# Minibinder variants against a Micrococcaceae polyketide cyclase

The binder covers a largely hydrophobic helical patch on a polyketide cyclase from Micrococcaceae, along with neighboring loops and a pocket lined by aromatic and charged side chains. The third helix of the 73-residue minibinder lies across the patch, and its C-terminal tail reaches into the pocket. All structures and binding outcomes here are computational estimates, and none has been measured.

Target sequence: MTQQRTGANVLKREITVTVREHSTAPAHTVFEVLADLRLHPGWGGAEASTLLSIEAPPGQATAGTEFTSTAEDAICRMRDSSVVTEAVRPSRFERVTESALESKKKGTQADWLLVHRYEIHPDGNQSDVTYTCRLVRATALPGPLAMFGIPVLRSLAAGEWARASRAGLRRLIVAAQSTARA

Starting binder: MNAEKVFSKEDLDRLLALAVGVTPANYPDVVAAMERIKEKYKDSADGVFFVEIILDYVAQRNKGLTVGALLER

Modelled complex:
Amino acid sequence: MTQQRTGANVLKREITVTVREHSTAPAHTVFEVLADLRLHPGWGGAEASTLLSIEAPPGQATAGTEFTSTAEDAICRMRDSSVVTEAVRPSRFERVTESALESKKKGTQADWLLVHRYEIHPDGNQSDVTYTCRLVRATALPGPLAMFGIPVLRSLAAGEWARASRAGLRRLIVAAQSTARA
Amino acid sequence: MNAEKVFSKEDLDRLLALAVGVTPANYPDVVAAMERIKEKYKDSADGVFFVEIILDYVAQRNKGLTVGALLER
Repeated sequence: MTQQRTGANVLKREITVTVREHSTAPAHTVFEVLADLRLHPGWGGAEASTLLSIEAPPGQATAGTEFTSTAEDAICRMRDSSVVTEAVRPSRFERVTESALESKKKGTQADWLLVHRYEIHPDGNQSDVTYTCRLVRATALPGPLAMFGIPVLRSLAAGEWARASRAGLRRLIVAAQSTARA
Repeated sequence: MNAEKVFSKEDLDRLLALAVGVTPANYPDVVAAMERIKEKYKDSADGVFFVEIILDYVAQRNKGLTVGALLER
């Protein structure tokens, strides 16, 4: 994955969220759900976000695995091209996503570079999962996403992002916990 | 933009409190209050832009919507 920009980046620095949740599933089961990209539609996204399609190879992804997806939330439609950049069983899974966004209200187009990283730490028969998302570059911040570029609003925007990320991480964990019981 | 150079301290504090405190029950009153401040600052492009952003935010939050573009999807 190149880090070459495809337009003018509006970020002064990367925007990052980190959230952590406990899982009653063992680390290897969490990893197995993460690495099977075709399971992603069952847990991916936020409650208000819909993964519309995913084109991914079957089986457990490894470093270099490429996949594409489309998604939609209330603000934007998104077309994503992703590469798994690290897959170290059972403890680390990372992908880099080039996202093409189009806002629904004004049709604003944006290109984002995102890094999604999971770190899975064994805790006996259970595990702790840390999710970090980095918005590395963005050519625009459509609609309410513009809050990230306004200092007095940044902590409110960051709080909303962390809340949503924690909810998403819980869905991954629920999927892993369900798999471990089966 | 620097909102502290655009709005009086009182108006900026009010806008932030409205955005933080929005609930389904008070949503119409929050919007009305924000629209009144937007009208007060109608000759400031930055002022209008700022209020429109937080109006979009409270509308999104009132509908239970999230920033899905940033999430693992």

Each variant is built on the current lead, initially this starting binder.

## Q60L

Predicted binding by the Q60L variant surpasses that of the starting binder. Gln60, on binder helix 3, only grazes target Ile75 and Pro144, whereas leucine settles against both. A nonpolar side chain probably suits these hydrophobic neighbors better than an amide does. Q60L is carried forward.

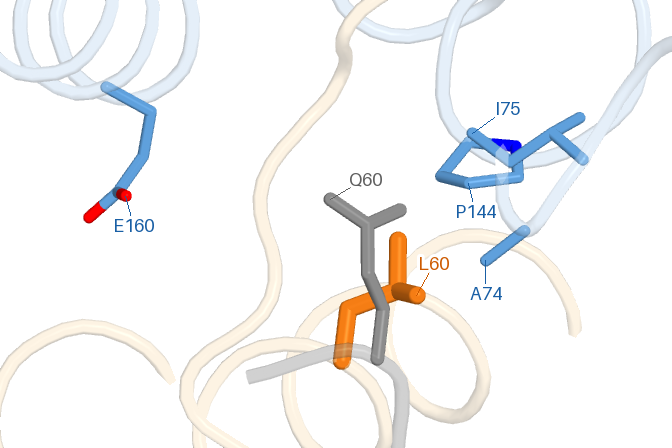
Q60L, with the old side chain in gray, the new one in orange, and target Ala74, Ile75, Pro144 and Glu160 in blue. Throughout, dashed lines are the polar contacts of just the one model drawn; some don't hold up in repeat predictions, and the text doesn't count them.

## A69L and L71V

Given A69L and L71V, the variant is expected to roughly equal the current lead in binding. In the tail, Leu69 adds contact with target Cys76, Met78 and Leu145 but loses alanine's backbone hydrogen bond to target Asp73. Val71 keeps target Ala164 and trades Ser165 for Ala46. The gains and losses may cancel, and neither mutation is kept.

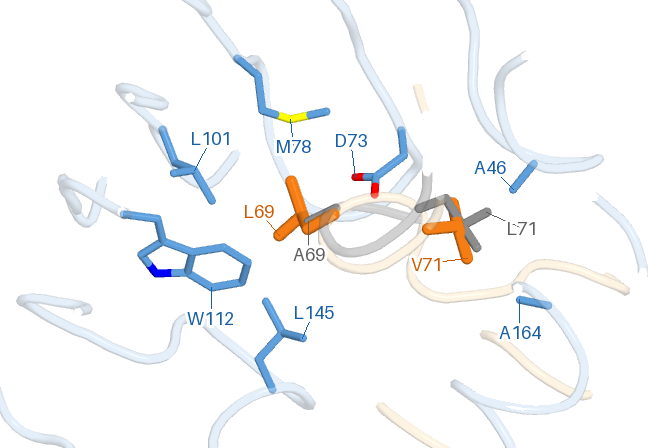
A69L and L71V among target Ala46, Asp73, Met78, Trp112, Leu145 and Ala164.

## L16V and L60F

With L16V and L60F, predicted binding deteriorates relative to the current lead. On helix 1, the shorter Val16 keeps little of leucine's contact with target Val152. Phe60 retains target Ile75 and Pro144 and adds Ala74, but the binder shifts, and its Gly68 and Ala69 lose their backbone hydrogen bonds to target Asp73. Either the bulkier ring or the shortened side chain could be responsible. Both are dropped.

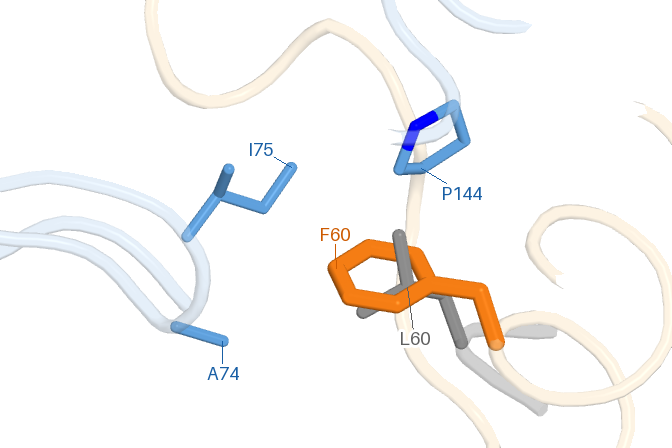
L60F beside target Ala74, Ile75 and Pro144.

## A3L, A69G and E72L

The modelled complex bearing A3L, A69G and E72L is likely looser than with the current lead. In the tail, Glu72 forms a salt bridge with target Arg95 amid Trp43, His116, Tyr118 and Tyr131. Leucine cannot pair with that charge and lies instead by target Gly45, Ala46, Ala164 and Ser165. Gly69 loses the hydrogen bond to target Asp73, and the binder moves. These losses plausibly outweigh the closer contact of Leu3, near the N-terminus, with target Val152. The lead stands.

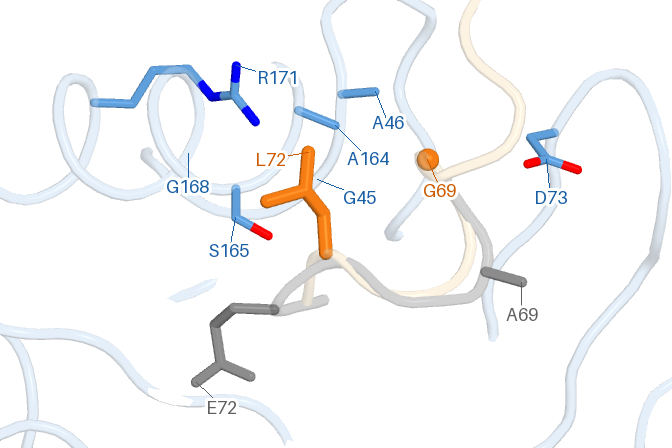
E72L and A69G with target Gly45, Ala46, Asp73, Ala164 and Ser165.

## I53H and L65W

A quick pass on I53H with L65W predicts a large loss of binding. Ile53, on helix 3, rests against target Ala146 and Met147, while the more polar histidine merely brushes Gly143. In the tail, Trp65 gains a hydrogen bond to target Asp73 and contact with Ile75. However, the binder repositions, and its Asp56 loses a salt bridge to target Lys105. Weaker helix packing may contribute, though the mutations are not separated. Neither is retained.

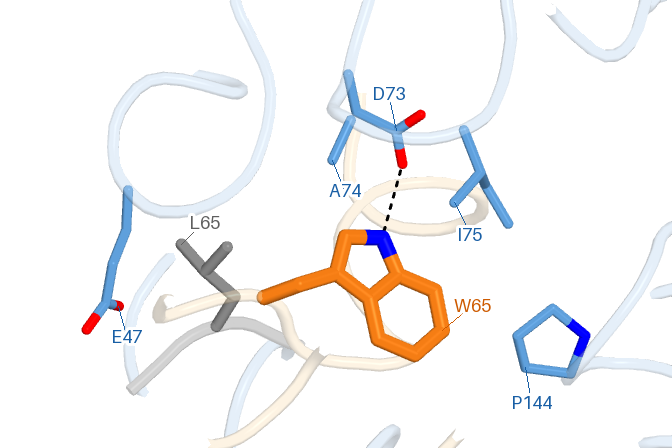
L65W near target Glu47, Asp73, Ala74, Ile75 and Pro144.

## I53F and T66W

Checked in silico, I53F with T66W looks like a major downgrade. Phe53 keeps target Ala146 and Met147 and adds Ile150 and Leu153. Tail residue 66 leaves target Ala164 and, as tryptophan, spreads over a surface that includes Ile75, Pro144, Met147 and Glu160. Meanwhile, binder Met1 and Phe50 lose target Ile150, and the salt bridge to target Lys105 breaks. The large rings may gain their contacts by displacing useful ones, and the lead is unchanged.

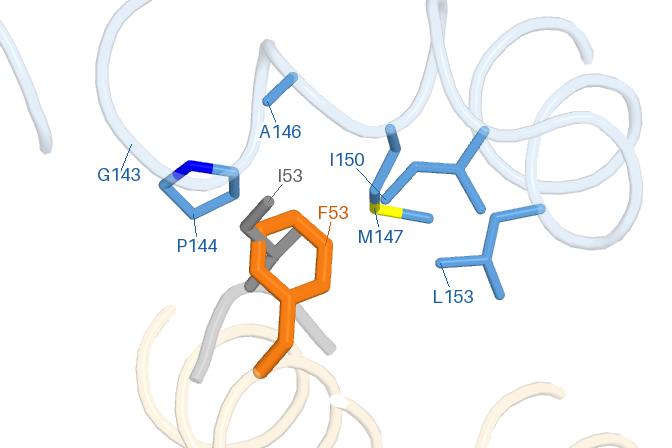
I53F with target Ala146, Met147, Ile150 and Leu153.

## E72D

Computed binding by the E72D variant resembles that of the current lead. The shorter aspartate preserves the salt bridge with target Arg95 and stays against His116, Tyr118 and Tyr131. It gives up target Trp43 but hydrogen-bonds to Tyr118 and, through its backbone, to His40 and Gly45. Retaining the charge may matter more here than side-chain length. Glu72 stays.

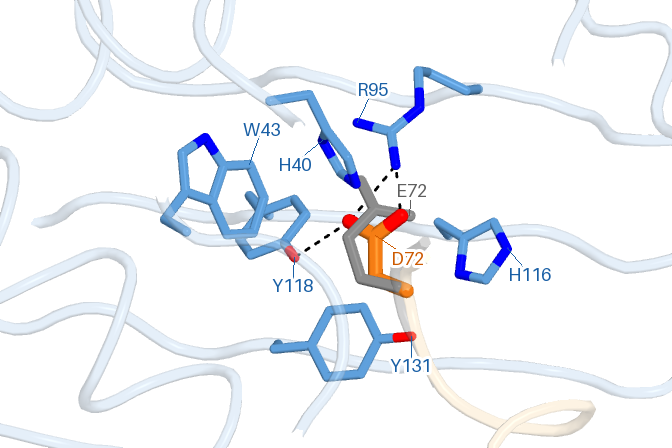
E72D among target His40, Trp43, Arg95, His116, Tyr118 and Tyr131.

## I53T, I54L and L71M

Given I53T, I54L and L71M, the variant is expected to bind better than the current lead. On helix 3, Thr53, branched like isoleucine, keeps target Ala146 and Met147 and adds Ile150, while Leu54 preserves contact with target Leu153. In the tail, Met71 exchanges target Ala164 and Ser165 for Trp161, whose ring is a good partner for a flexible, sulfur-containing side chain.

Binder Val67 also gains target Phe148, Ala157 and a backbone hydrogen bond to Glu160, although the tail's backbone bonds to target Asp73 disappear. No single mutation can take the credit, and all three are carried forward.

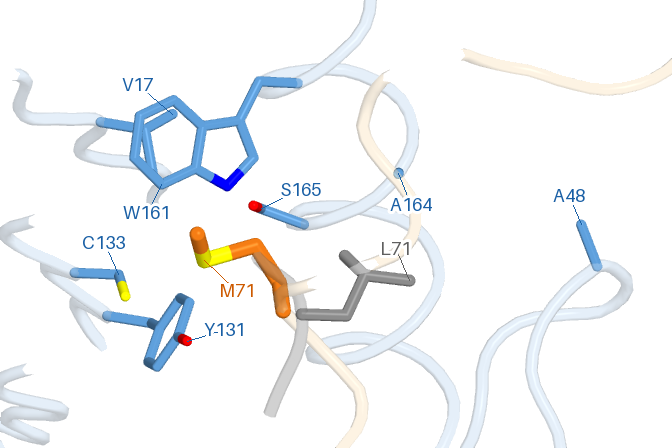
L71M with target Tyr131, Cys133, Trp161, Ala164 and Ser165.

## F50I

With F50I, predicted binding declines relative to the current lead. Phe50, on helix 3, spans target Ile150, Val152 and Leu153, whereas isoleucine hardly reaches even Ile150. Binder Thr53 and Val67 lose contacts too. The smaller side chain apparently cannot cover this hydrophobic patch, so Phe50 stays.

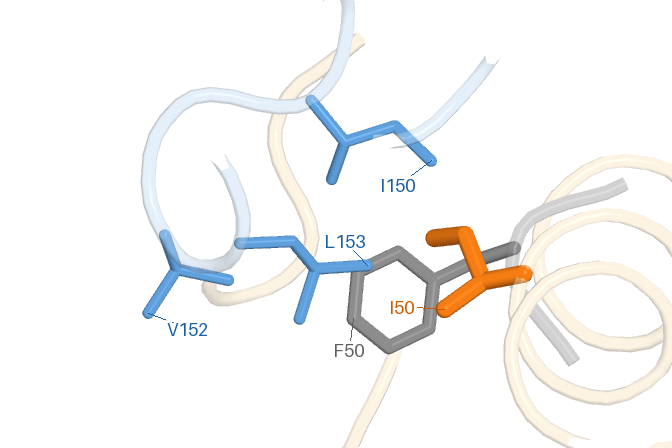
F50I facing target Ile150, Val152 and Leu153.

## L65Y and R73I

The modelled complex bearing L65Y and R73I is likely tighter than with the current lead. The binder's terminal Arg73 touches target Met78, forms a salt bridge with Asp80 and hydrogen-bonds to Ser99. Isoleucine sits elsewhere, among target Trp43, Tyr131, Ser165, Gly168 and Leu169, with its backbone hydrogen-bonded to His40, Gly44, Arg95 and Tyr118.

Earlier in the tail, Tyr65 keeps target Ala48 and adds Glu47, and binder Ala69 now pairs with the backbone of both. Burial and backbone bonding plausibly outweigh the lost salt bridge and the new proximity of binder Glu72 to the like-charged target Asp80. Both mutations enter the lead.

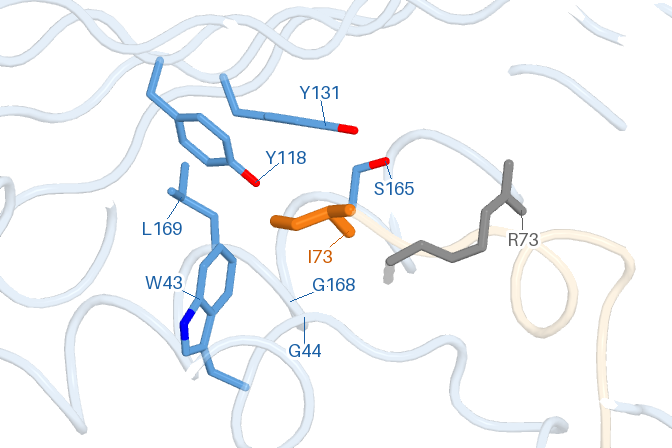
R73I, with the old binder laid onto the new pose, among target Trp43, Gly44, Tyr118, Tyr131 and Leu169.

## K63P and V67Y

On a quick computational pass, K63P with V67Y seems to hurt binding badly. Lys63, on helix 3, only skims target Ala74, and proline makes no lasting contact. Tyr67 retains most of valine's neighbors but swaps a backbone hydrogen bond to target Glu160 for a bond to the backbone of Pro144. Binder Ala69 loses its pairing with target Glu47 and Ala48. Proline may strain the helix, or tyrosine may crowd the tail. Both are discarded.

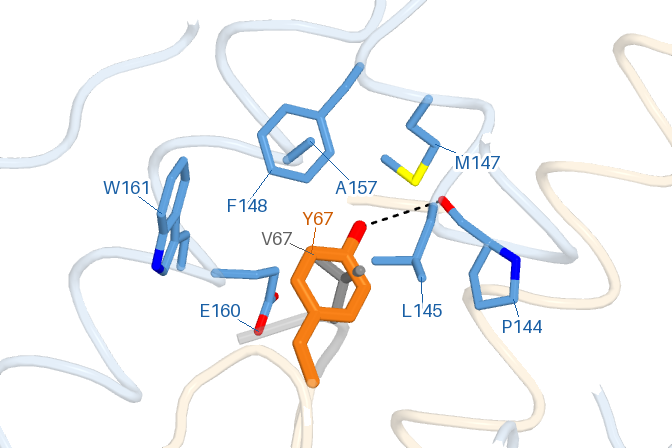
V67Y amid target Pro144, Leu145, Phe148, Ala157 and Glu160.

## A69K

Checked in silico, A69K looks like a wash. Lysine preserves the backbone hydrogen bonds to target Glu47 and Ala48 and leans on Glu47 without forming a salt bridge. This tail position probably works mainly through its backbone. The lead keeps Ala69.

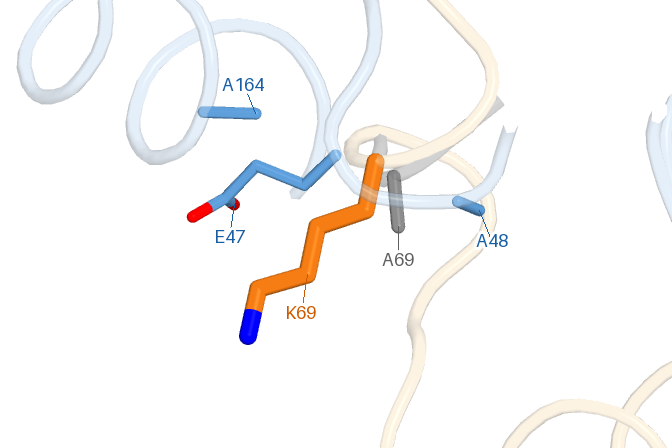
A69K beside target Glu47, Ala48 and Ala164.

## D56L and M71S

Predicted binding by the variant with D56L and M71S trails far behind that of the current lead. On helix 3, Leu56 meets target Gly143 and Pro144 just as aspartate does. Met71 nestles against target Trp112 and Trp161, whereas the small, polar serine finds no stable partner. Losing that packing is the likelier cause, although leucine may contribute. Neither mutation is kept.

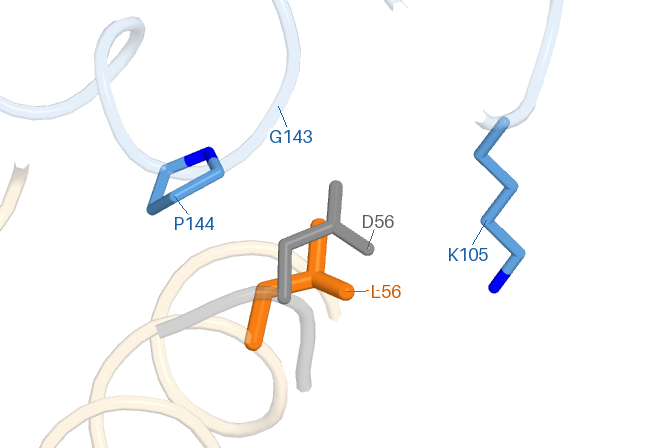
D56L near target Lys105, Gly143 and Pro144.

## I73R

Given I73R, the variant is expected to fall short of the current lead in binding. Arginine recovers target Met78, Asp80 and Ser99 but vacates the site by Trp43, Tyr131 and Leu169. Binder Ala69 also loses its backbone pairing with target Glu47 and Ala48. Because binder Tyr65 remains, this reversal isolates position 73 and supports a benefit from isoleucine itself. Ile73 stays.

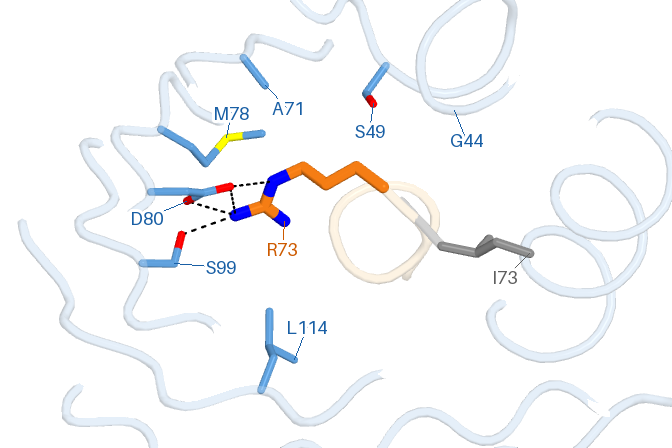
I73R with target Gly44, Ala71, Met78, Asp80 and Ser99.

## D56S

With D56S, predicted binding is essentially unchanged from the current lead. Serine keeps target Gly143 and lets go of Pro144. Binder Asp56 has no salt bridge to target Lys105 in this lead, which may explain why its charge is dispensable. That points further toward M71S in the earlier pair, without clearing leucine at 56. The lead retains aspartate.

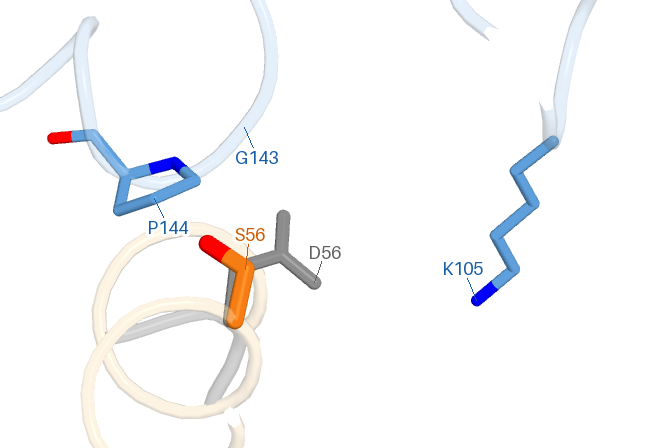
D56S near target Lys105, Gly143 and Pro144.

## The final design

The best design in the series carries I53T, I54L, Q60L, L65Y, L71M and R73I. It is predicted to bind far better than the start, and its interface is modelled with confidence.

Final binder: MNAEKVFSKEDLDRLLALAVGVTPANYPDVVAAMERIKEKYKDSADGVFFVETLLDYVALRNKGYTVGALMEI

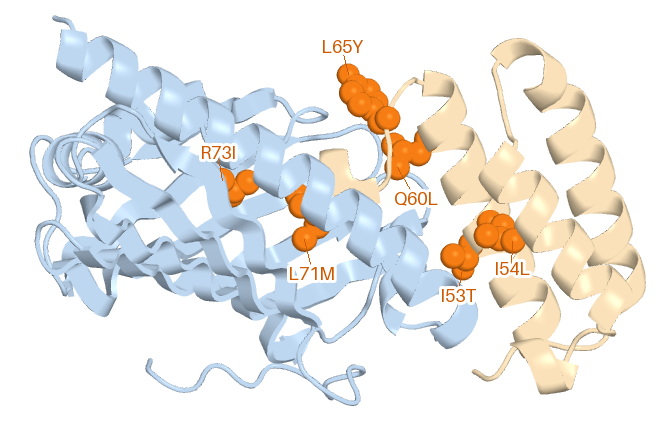
The whole final complex, with the target in pale blue, the binder in pale orange, and side chains that differ from the start as orange spheres.

## What this target wants from a binder

On helix 3, the predictions favor hydrophobic coverage: phenylalanine at 50 across target Ile150, Val152 and Leu153, and leucine at 60 against target Pro144. Binder Thr53, Leu54 and Tyr57 fill out this face, though their individual contributions are untested. Position 56 accepts aspartate or serine.

In the tail, they favor isoleucine over arginine at 73, with its side chain by target Trp43, Tyr131 and Leu169 and its backbone hydrogen-bonded in the pocket. Combined mutations suggest methionine at 71 against the target's tryptophans, an acid at 72 for target Arg95, and a compact valine at 67. Position 69 accepts alanine or lysine while its backbone pairs with target Glu47 and Ala48.

The predictions argue against shrinking binder Phe50 or, less directly, replacing Met71 with a small polar residue. Histidine or phenylalanine at 53, tryptophan at 65 or 66, proline at 63 and tyrosine at 67 also warrant caution, although each appears only alongside another mutation. Added bulk seems to be a poor trade when it unseats the helix or disrupts the tail's backbone pairing.